Changing a minibinder against a bacterial thioredoxin-dependent peroxiredoxin

Target: MSDNNGTQVGARAPDFTLKDGQGAEWRLSDGRGKVTVLLFYPGDETPVCTRQMCSVRDRWGDYSELGAEVVGISTDTVESHRQFAEHHGLPLRLLADVGGRVSKTYNATSWLPNRSARAVFVIDAQGIIRYRKVQPLSLFRPKDEEIIAAIRAAQGDA

Starting binder: DNRLKKYARRLGGDFSKEMRRLLDDFVDALEDGDYDRAANIFSEMMKKAKDEREAMRVILRVLERYMKENGIDEDDDFKEMKKYYL

Predicted starting complex, target first:
């Protein structure tokens, strides 16, 4: 199926507001002026998602040096995200897409009901999607180097 | 002819012509190591087959065989998907 008609590379990323694991609201459009990375994932505390988020943690210096804001998004609750981040020392914001509205808007929905797919979006400083990859299984997940290259490319356009 | 395609054909199933084409393309993408294309095709196949257990079983068996032949360990996502459909 085509992407959800508004989240292909070159499209303006649909705006949204979600709560993070501290209960604070985070809005995508507040991040204009810097690159934003959206990491959609199926669920907190699953082994694959934990490994993915710990990899981001272990490479946090690389992401921070680039000046990118990196956030995780799943359909888990605010409290689940708070615990997941505490358990594993995760430095990124985890956004609670309870009900899956943002996941649906980004066409990042899982084969399981009420779960986000694994997906990576890199959004440039002007709010334009410059990289998009939706992965039904972790086998297809891009390496950190690919995501970092996409961030650098998005910054060159800024 | 490639062995994974022959395996997929032996599993058979009542696949539409479009689904058979997608499965062949999926195998090609896997054999080429083009995981972006493989993921897109897999997602499309899942959408077309999500209420058809036999089709999903064949798709998952093909991917399982590919992982075994290439020494790729199954992750928990794949194990859970097998549990749901198989």
């Amino acid at each position: 199926m085509s992407d959800n008609n508004g989240t292909q590379v070159g499209a303006r990323a649909p705006d949204f507001t979600l709560k993070d694991g501290q209960g604070a609201e985070w809005r995508l459009s507040d991040g204009r002026g810097k690159v934003t990375v959206l990491l959609f994932y199926p669920g907190d505390e699953t082994p694959v998602c934990t490994r993915q988020m710990c990899s981001v943690r272990d490479r946090w210096g690389d992401y921070s040096e680039l000046g990118a804001e990196v956030v995780g998004i799943s359909t888990d609750t605010v409290e689940s995200h708070r615990q997941f981040a505490e358990h594993h020392g995760l430095p990124l914001r985890l956004l609670a897409d309870v009900g899956g509205r943002v996941s649906k808007t980004y066409n990042a929905t899982s084969w399981l009901p009420n779960r986000s797919a694994r997906a990576v979006f890199v959004i440039d400083a002007q709010g334009i999607i410059r990289y998009r990859k939706v992965q039904p299984l972790s086998l297809f997940r891009p390496k950190d180097e690919e995501i970092i290259a996409a961030i650098r490319a998005a910054q060159g356009d800024a | 002819d490639n062995r994974l395609k022959k395996y997929a054909r032996r599993l058979g199933g009542d696949f539409s012509k479009e689904m058979r084409r997608l499965l062949d393309d999926f195998v090609d993408a896997l054999e080429d190591g083009d995981y972006d294309r493989a993921a897109n095709i897999f997602s499309e196949m899942m959408k077309k087959a999500k209420d058809e257990r036999e089709a999903m079983r064949v798709i998952l068996r093909v991917l399982e065989r590919y992982m075994k032949e290439n020494g790729i360990d199954e992750d928990d996502d794949f194990k859970e998907m097998k549990k749901y459909y198989l």

All structures here are modelled, so every binding effect is a prediction, not a measurement.

The binder's Phe42 touches target Pro136 and Leu137, while its Asp77 touches target Val48 and forms a salt bridge with Arg118. What does Phe42Leu + Asp77Glu do to target engagement?

Prediction: Probably stronger engagement. Leu42 meets target Trp111, Pro136 and Phe140, and Glu77 keeps the aspartate's partners. Leucine may fit this hydrophobic patch better, or glutamate may reach the arginine more comfortably. Both changes are kept.

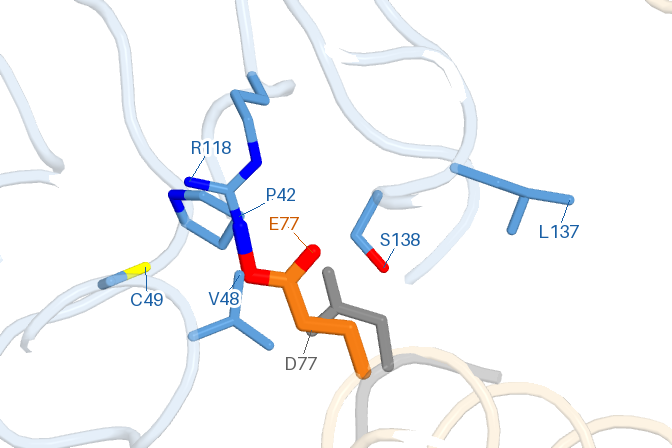
Asp77Glu near target Val48 and Arg118, with the old side chain gray, the new one orange and target residues blue. Only one of the repeated predictions is pictured each time, with dashes for its possible hydrogen bonds; the description keeps to bonds found in a majority of the models.

Binder Ala39 lies against target Phe140, and Leu42 against Trp111, Pro136 and Phe140. How does Ala39Trp + Leu42Tyr affect binding?

Prediction: Decline, and a steep one. The complex cannot be modelled reliably. Two larger rings probably crowd this face of helix 3.

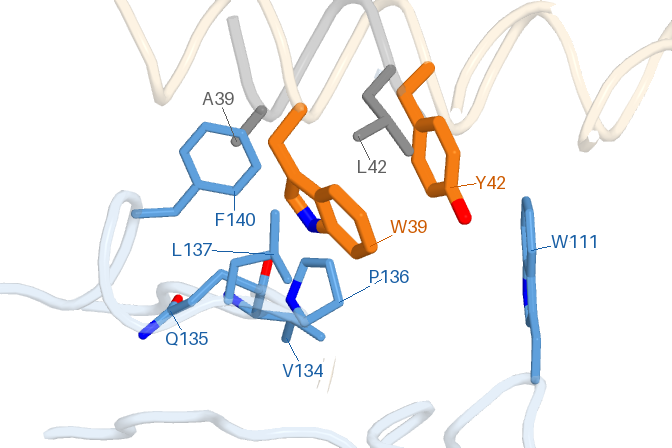
Ala39Trp + Leu42Tyr near target Trp111, Pro136 and Phe140.

Binder Met56 touches target Trp111. Asp76 touches target Pro47 and Val48, hydrogen-bonding to the latter's backbone. Is Met56Ile + Asp76Glu a poorer binder than the best design so far?

Prediction: No, a better one. Both new residues keep those contacts. Binder Ile59 and Met81 now also meet Trp111, and Leu30 meets target Phe140, so improved hydrophobic packing may be responsible. Both changes are kept.

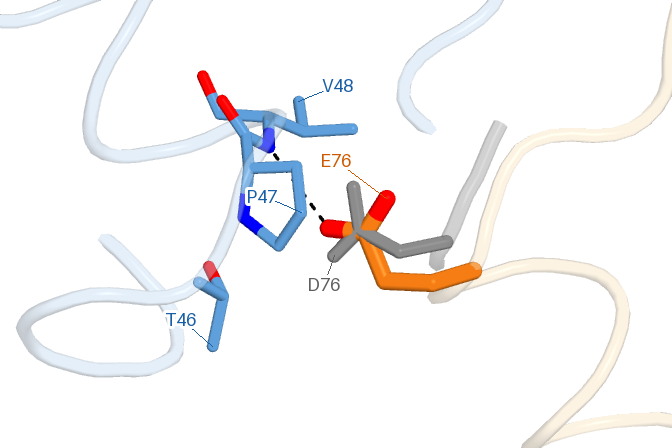
Asp76Glu near target Pro47 and Val48.

Neither Phe15 nor Ser43 of the binder consistently touches the target. Does Phe15Leu + Ser43Asn improve on the best design so far?

Prediction: No, it is a step backward. Asn43 hydrogen-bonds to the backbone of target Val134 and touches Pro136, but binder Phe26 loses target Phe140, and Ile56 loses Trp111. Leu15 stays off the interface and might disturb the binder's own packing.

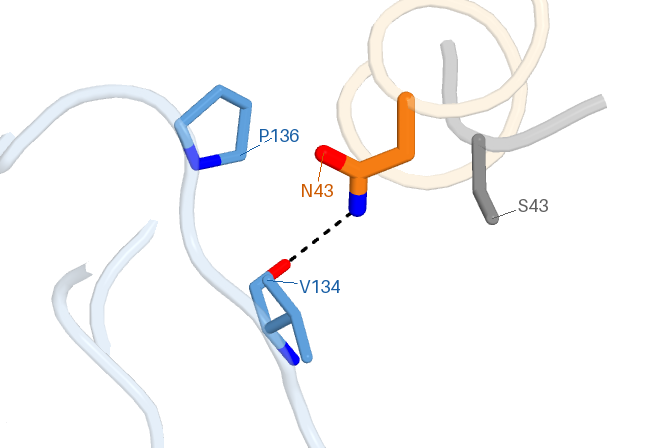
Ser43Asn near target Val134 and Pro136.

Binder Asn2, like Ser43, has no lasting target contact. Should we expect Asn2His + Ser43Asn to improve binding?

Prediction: No, expect no meaningful change. His2 stays clear of the target, and Asn43 again bonds to the target's Val134 backbone. That bond may only replace one to water. The result points to Phe15Leu as the likelier cause of the previous decline.

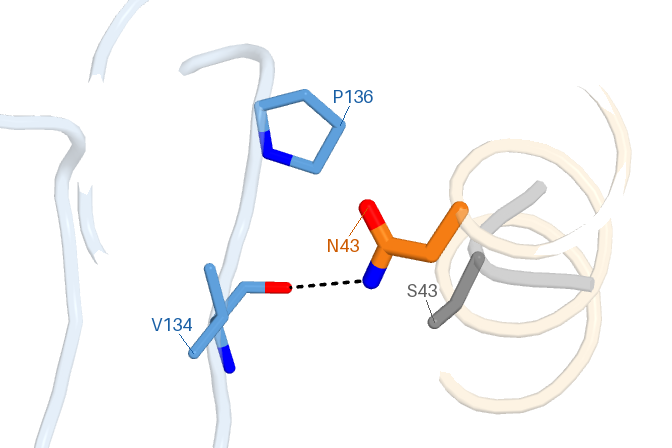
Ser43Asn beside target Val134 and Pro136.

Binder Ala38 touches target Phe140, while Ser43 has no regular partner. Does Ala38Ser + Ser43Asn improve recognition?

Prediction: No, recognition is essentially unaffected. Ser38 is small enough to keep the Phe140 contact, and the bond from Asn43 to target Val134 again brings no evident gain.

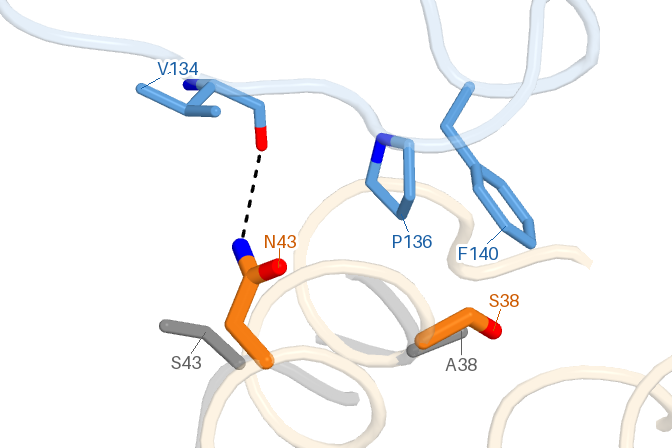
Ala38Ser + Ser43Asn near target Val134, Pro136 and Phe140.

Binder Leu30 and Ala39 both rest against target Phe140. What does Leu30Asp + Ala39Phe do to engagement?

Prediction: Probably much weaker engagement. No dependable binding arrangement emerges. Aspartate puts a charge beside a hydrophobic ring, and phenylalanine may be too large for alanine's place.

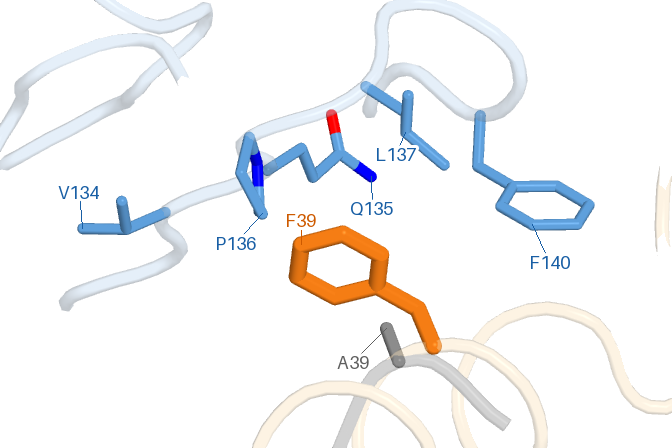
Ala39Phe near target Pro136 and Phe140.

Binder Tyr35 covers target Leu139 and Phe140, and Met81 touches Trp111 and Leu112. How does Tyr35Asp + Met81Trp affect binding?

Prediction: Decline, a large one, with the binder's placement left uncertain. Aspartate cannot supply tyrosine's nonpolar surface, and rigid tryptophan may fit poorly where flexible methionine sat.

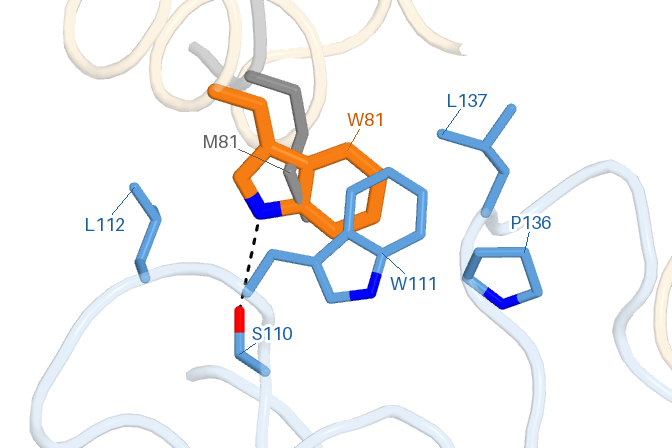
Met81Trp near target Trp111 and Leu112.

Binder Asp75 and Glu77 both touch target Val48. The first hydrogen-bonds to target Ser138, and the second pairs with Arg118. Is Asp75Met + Glu77Gly a poorer binder than the best design so far?

Prediction: Yes, far poorer, and its position on the target is unresolved. Both carboxylates are gone, presumably taking their polar interactions along, and glycine may loosen helix 5.

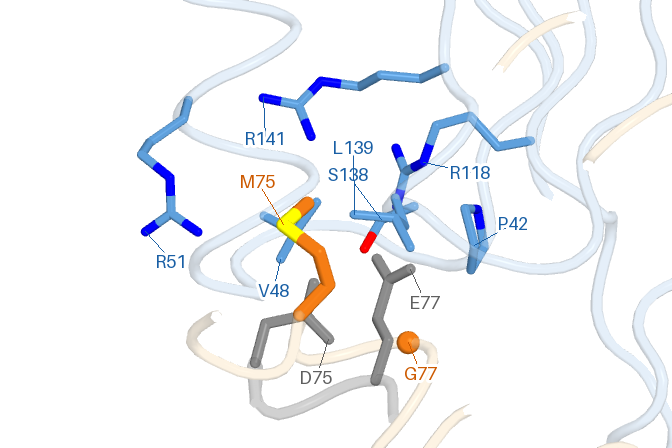
Asp75Met + Glu77Gly, overlaid on the earlier design's pose, near target Val48, Arg118 and Ser138.

Binder Leu42 touches target Trp111, Pro136 and Phe140, and Met81 touches Trp111 and Leu112. Does Leu42Val + Met81Trp improve on the best design so far?

Prediction: No, it is a long step backward. The shorter Val42 retains only Trp111. Trp81 adds target Pro136 and Leu137 to methionine's partners, but extra contact need not mean a better fit, and its bulk may strain the interface.

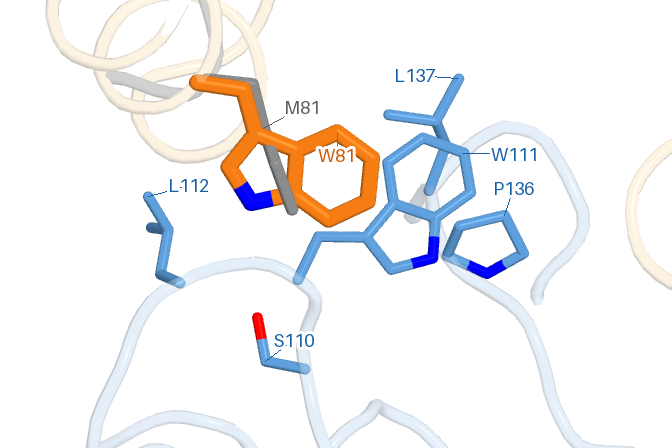
Met81Trp near target Trp111, Leu112, Pro136 and Leu137.

Binder Phe26 touches target Phe140, while Glu76 meets Pro47 and Val48 and bonds to the Val48 backbone. Should we expect Phe26Tyr + Glu76Asp to improve binding?

Prediction: Yes, improvement is expected. Tyr26 only grazes Phe140, and Asp76 keeps glutamate's contacts. Binder Leu63 gains target Leu137 and Glu77 gains Ser138, although Leu42 loses Trp111. These shifts offer no clear explanation. Both changes are kept, restoring the original Asp76.

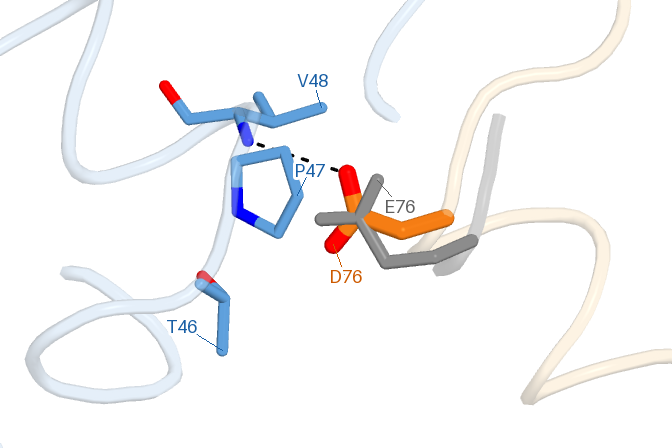
Glu76Asp near target Pro47 and Val48.

Binder Ala55 has no regular target contact, while Asp76 touches target Pro47 and Val48 and bonds to the Val48 backbone. Does Ala55Glu + Asp76Glu improve recognition?

Prediction: No, recognition worsens. Glu55 finds no partner, and Glu76 keeps only Pro47. The lost bond may matter, but glutamate made it in an earlier improved mutant, so Ala55Glu could be responsible.

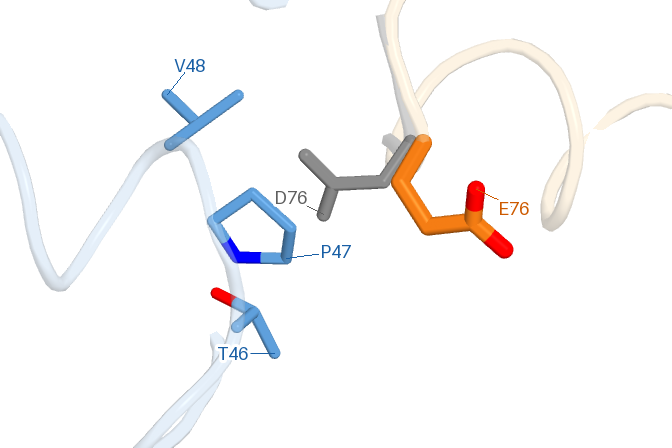
Asp76Glu beside target Pro47 and Val48.

Binder Lys6 is off the interface, and Ala38 touches target Phe140. What does Lys6Arg + Ala38Ser do to engagement?

Prediction: Probably weaker engagement. Arg6 gains no partner, binder Ser38 and Leu30 both lose Phe140, and Tyr35 loses target Leu139. This hydrophobic cluster seems to loosen, though Ser38 was tolerated earlier and cannot simply be blamed.

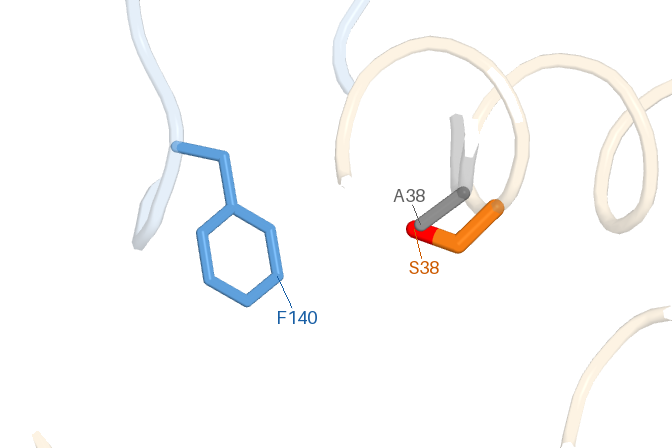
Ala38Ser near target Phe140.

Binder Glu77 touches target Val48 and Ser138 and pairs with Arg118, while Met81 touches Trp111 and Leu112. How does Glu77Ser + Met81Tyr affect binding?

Prediction: Decline, a severe one, with no trustworthy model of the complex. Serine cannot form the salt bridge, and another ring at position 81 may fit badly.

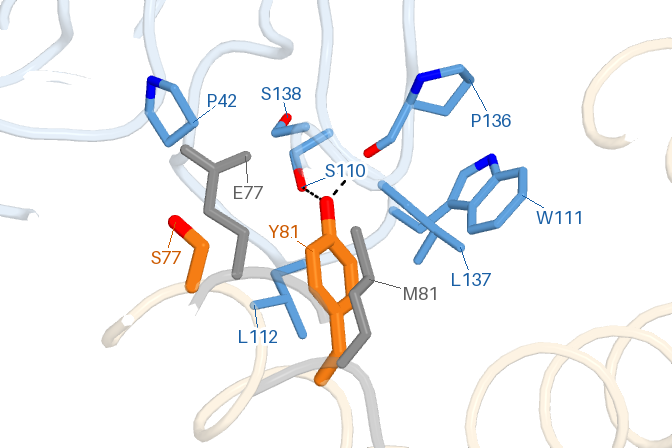
Glu77Ser + Met81Tyr near target Trp111, Leu112 and Ser138.

Binder Tyr66 just brushes target Leu139, and Glu77 pairs with Arg118 beside Val48 and Ser138. Is Tyr66His + Glu77Arg a poorer binder than the best design so far?

Prediction: Yes, much poorer, and no binding mode is clear. Arg77 would face the target's positive Arg118, making repulsion a likely cause, although His66 may contribute.

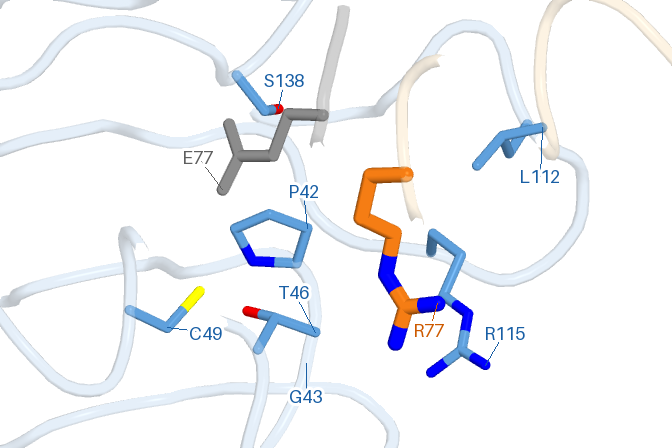
Glu77Arg near target Arg115 and Ser138.

Binder Ala39 touches target Phe140, and Leu60 touches Leu137. Does Ala39Leu + Leu60Ala improve on the best design so far?

Prediction: No, it falls far behind. Leu39 extends to target Lys133, Gln135 and Pro136 while keeping Phe140, but binder Ala38 loses that ring, and Ala60 no longer reaches Leu137. Crowding at position 39 and a gap at 60 are both plausible.

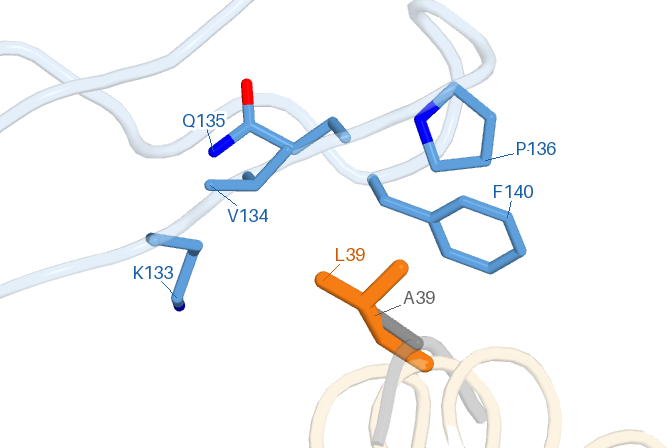
Ala39Leu near target Lys133, Gln135, Pro136 and Phe140.

Binder Leu60 touches target Leu137, while Glu77 meets Val48, Ser138 and Arg118. Should we expect Leu60Ala + Glu77Asp to improve binding?

Prediction: No, expect a large decline. Ala60 again loses Leu137. Asp77 keeps only the salt bridge, and binder Asp76 loses its bond to the target's Val48 backbone. Both Leu60Ala mutants fare badly, suggesting that leucine's bulk matters, though neither isolates it.

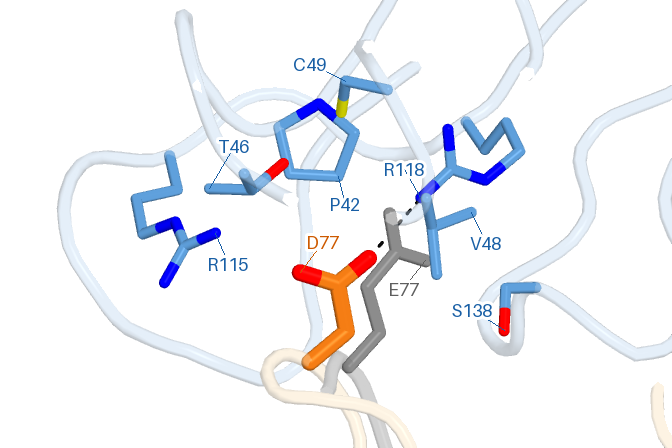
Glu77Asp near target Val48, Arg118 and Ser138.

Binder Glu44 has no lasting target contact, and Lys47 only skims target Ser2 and Asp3. Does Glu44Tyr + Lys47Ala improve recognition?

Prediction: No, recognition is about the same. Neither new residue engages the target, so these positions appear peripheral.

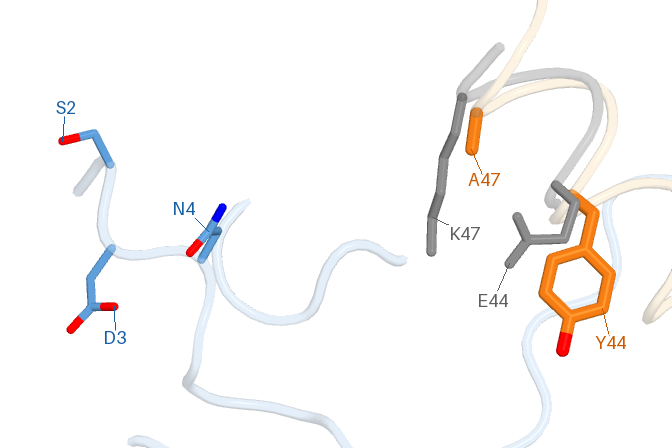
Glu44Tyr + Lys47Ala near target Ser2 and Asp3.

The best design overall carries Phe26Tyr + Phe42Leu + Met56Ile + Asp77Glu. It has a confidently modelled interface and is predicted to bind far better than the starting design.

Final binder: DNRLKKYARRLGGDFSKEMRRLLDDYVDALEDGDYDRAANILSEMMKKAKDEREAIRVILRVLERYMKENGIDEDDEFKEMKKYYL

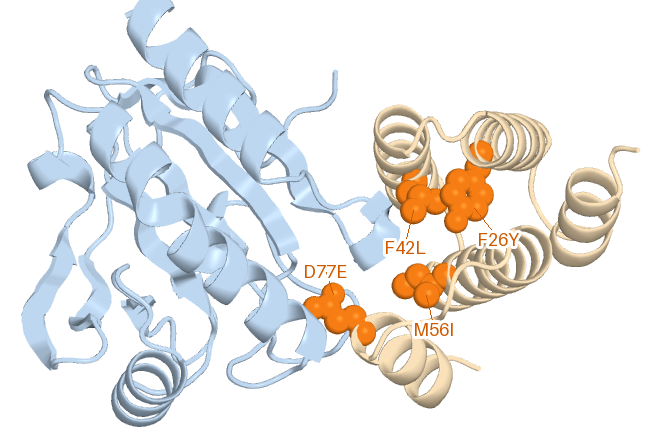
The final complex, with the target pale blue, the binder pale orange and side chains that differ from the start as orange spheres.

The predictions favor closely fitted nonpolar side chains over the target's hydrophobic residues. Binder Leu30, Tyr35, Ala38, Ala39 and Leu42 surround target Phe140, and Leu60 and Leu63 meet Leu137. Binder Met46, Ile56, Ile59, Met81 and Tyr85 cover target Trp111.

Alongside, they favor acidic binder residues: Asp75 bonding to target Ser138, Asp76 to the Val48 backbone, and above all Glu77 pairing with Arg118. Binder Asp36 and Glu80 also pair with target Lys133 and Arg115, though neither is tested.

Because the changes come in pairs, individual blame remains an inference. Still, the predictions argue against enlarging binder position 39, putting a ring at 81, shrinking Leu42 or Leu60, charging positions 30 or 35, and removing or reversing the charge at 77.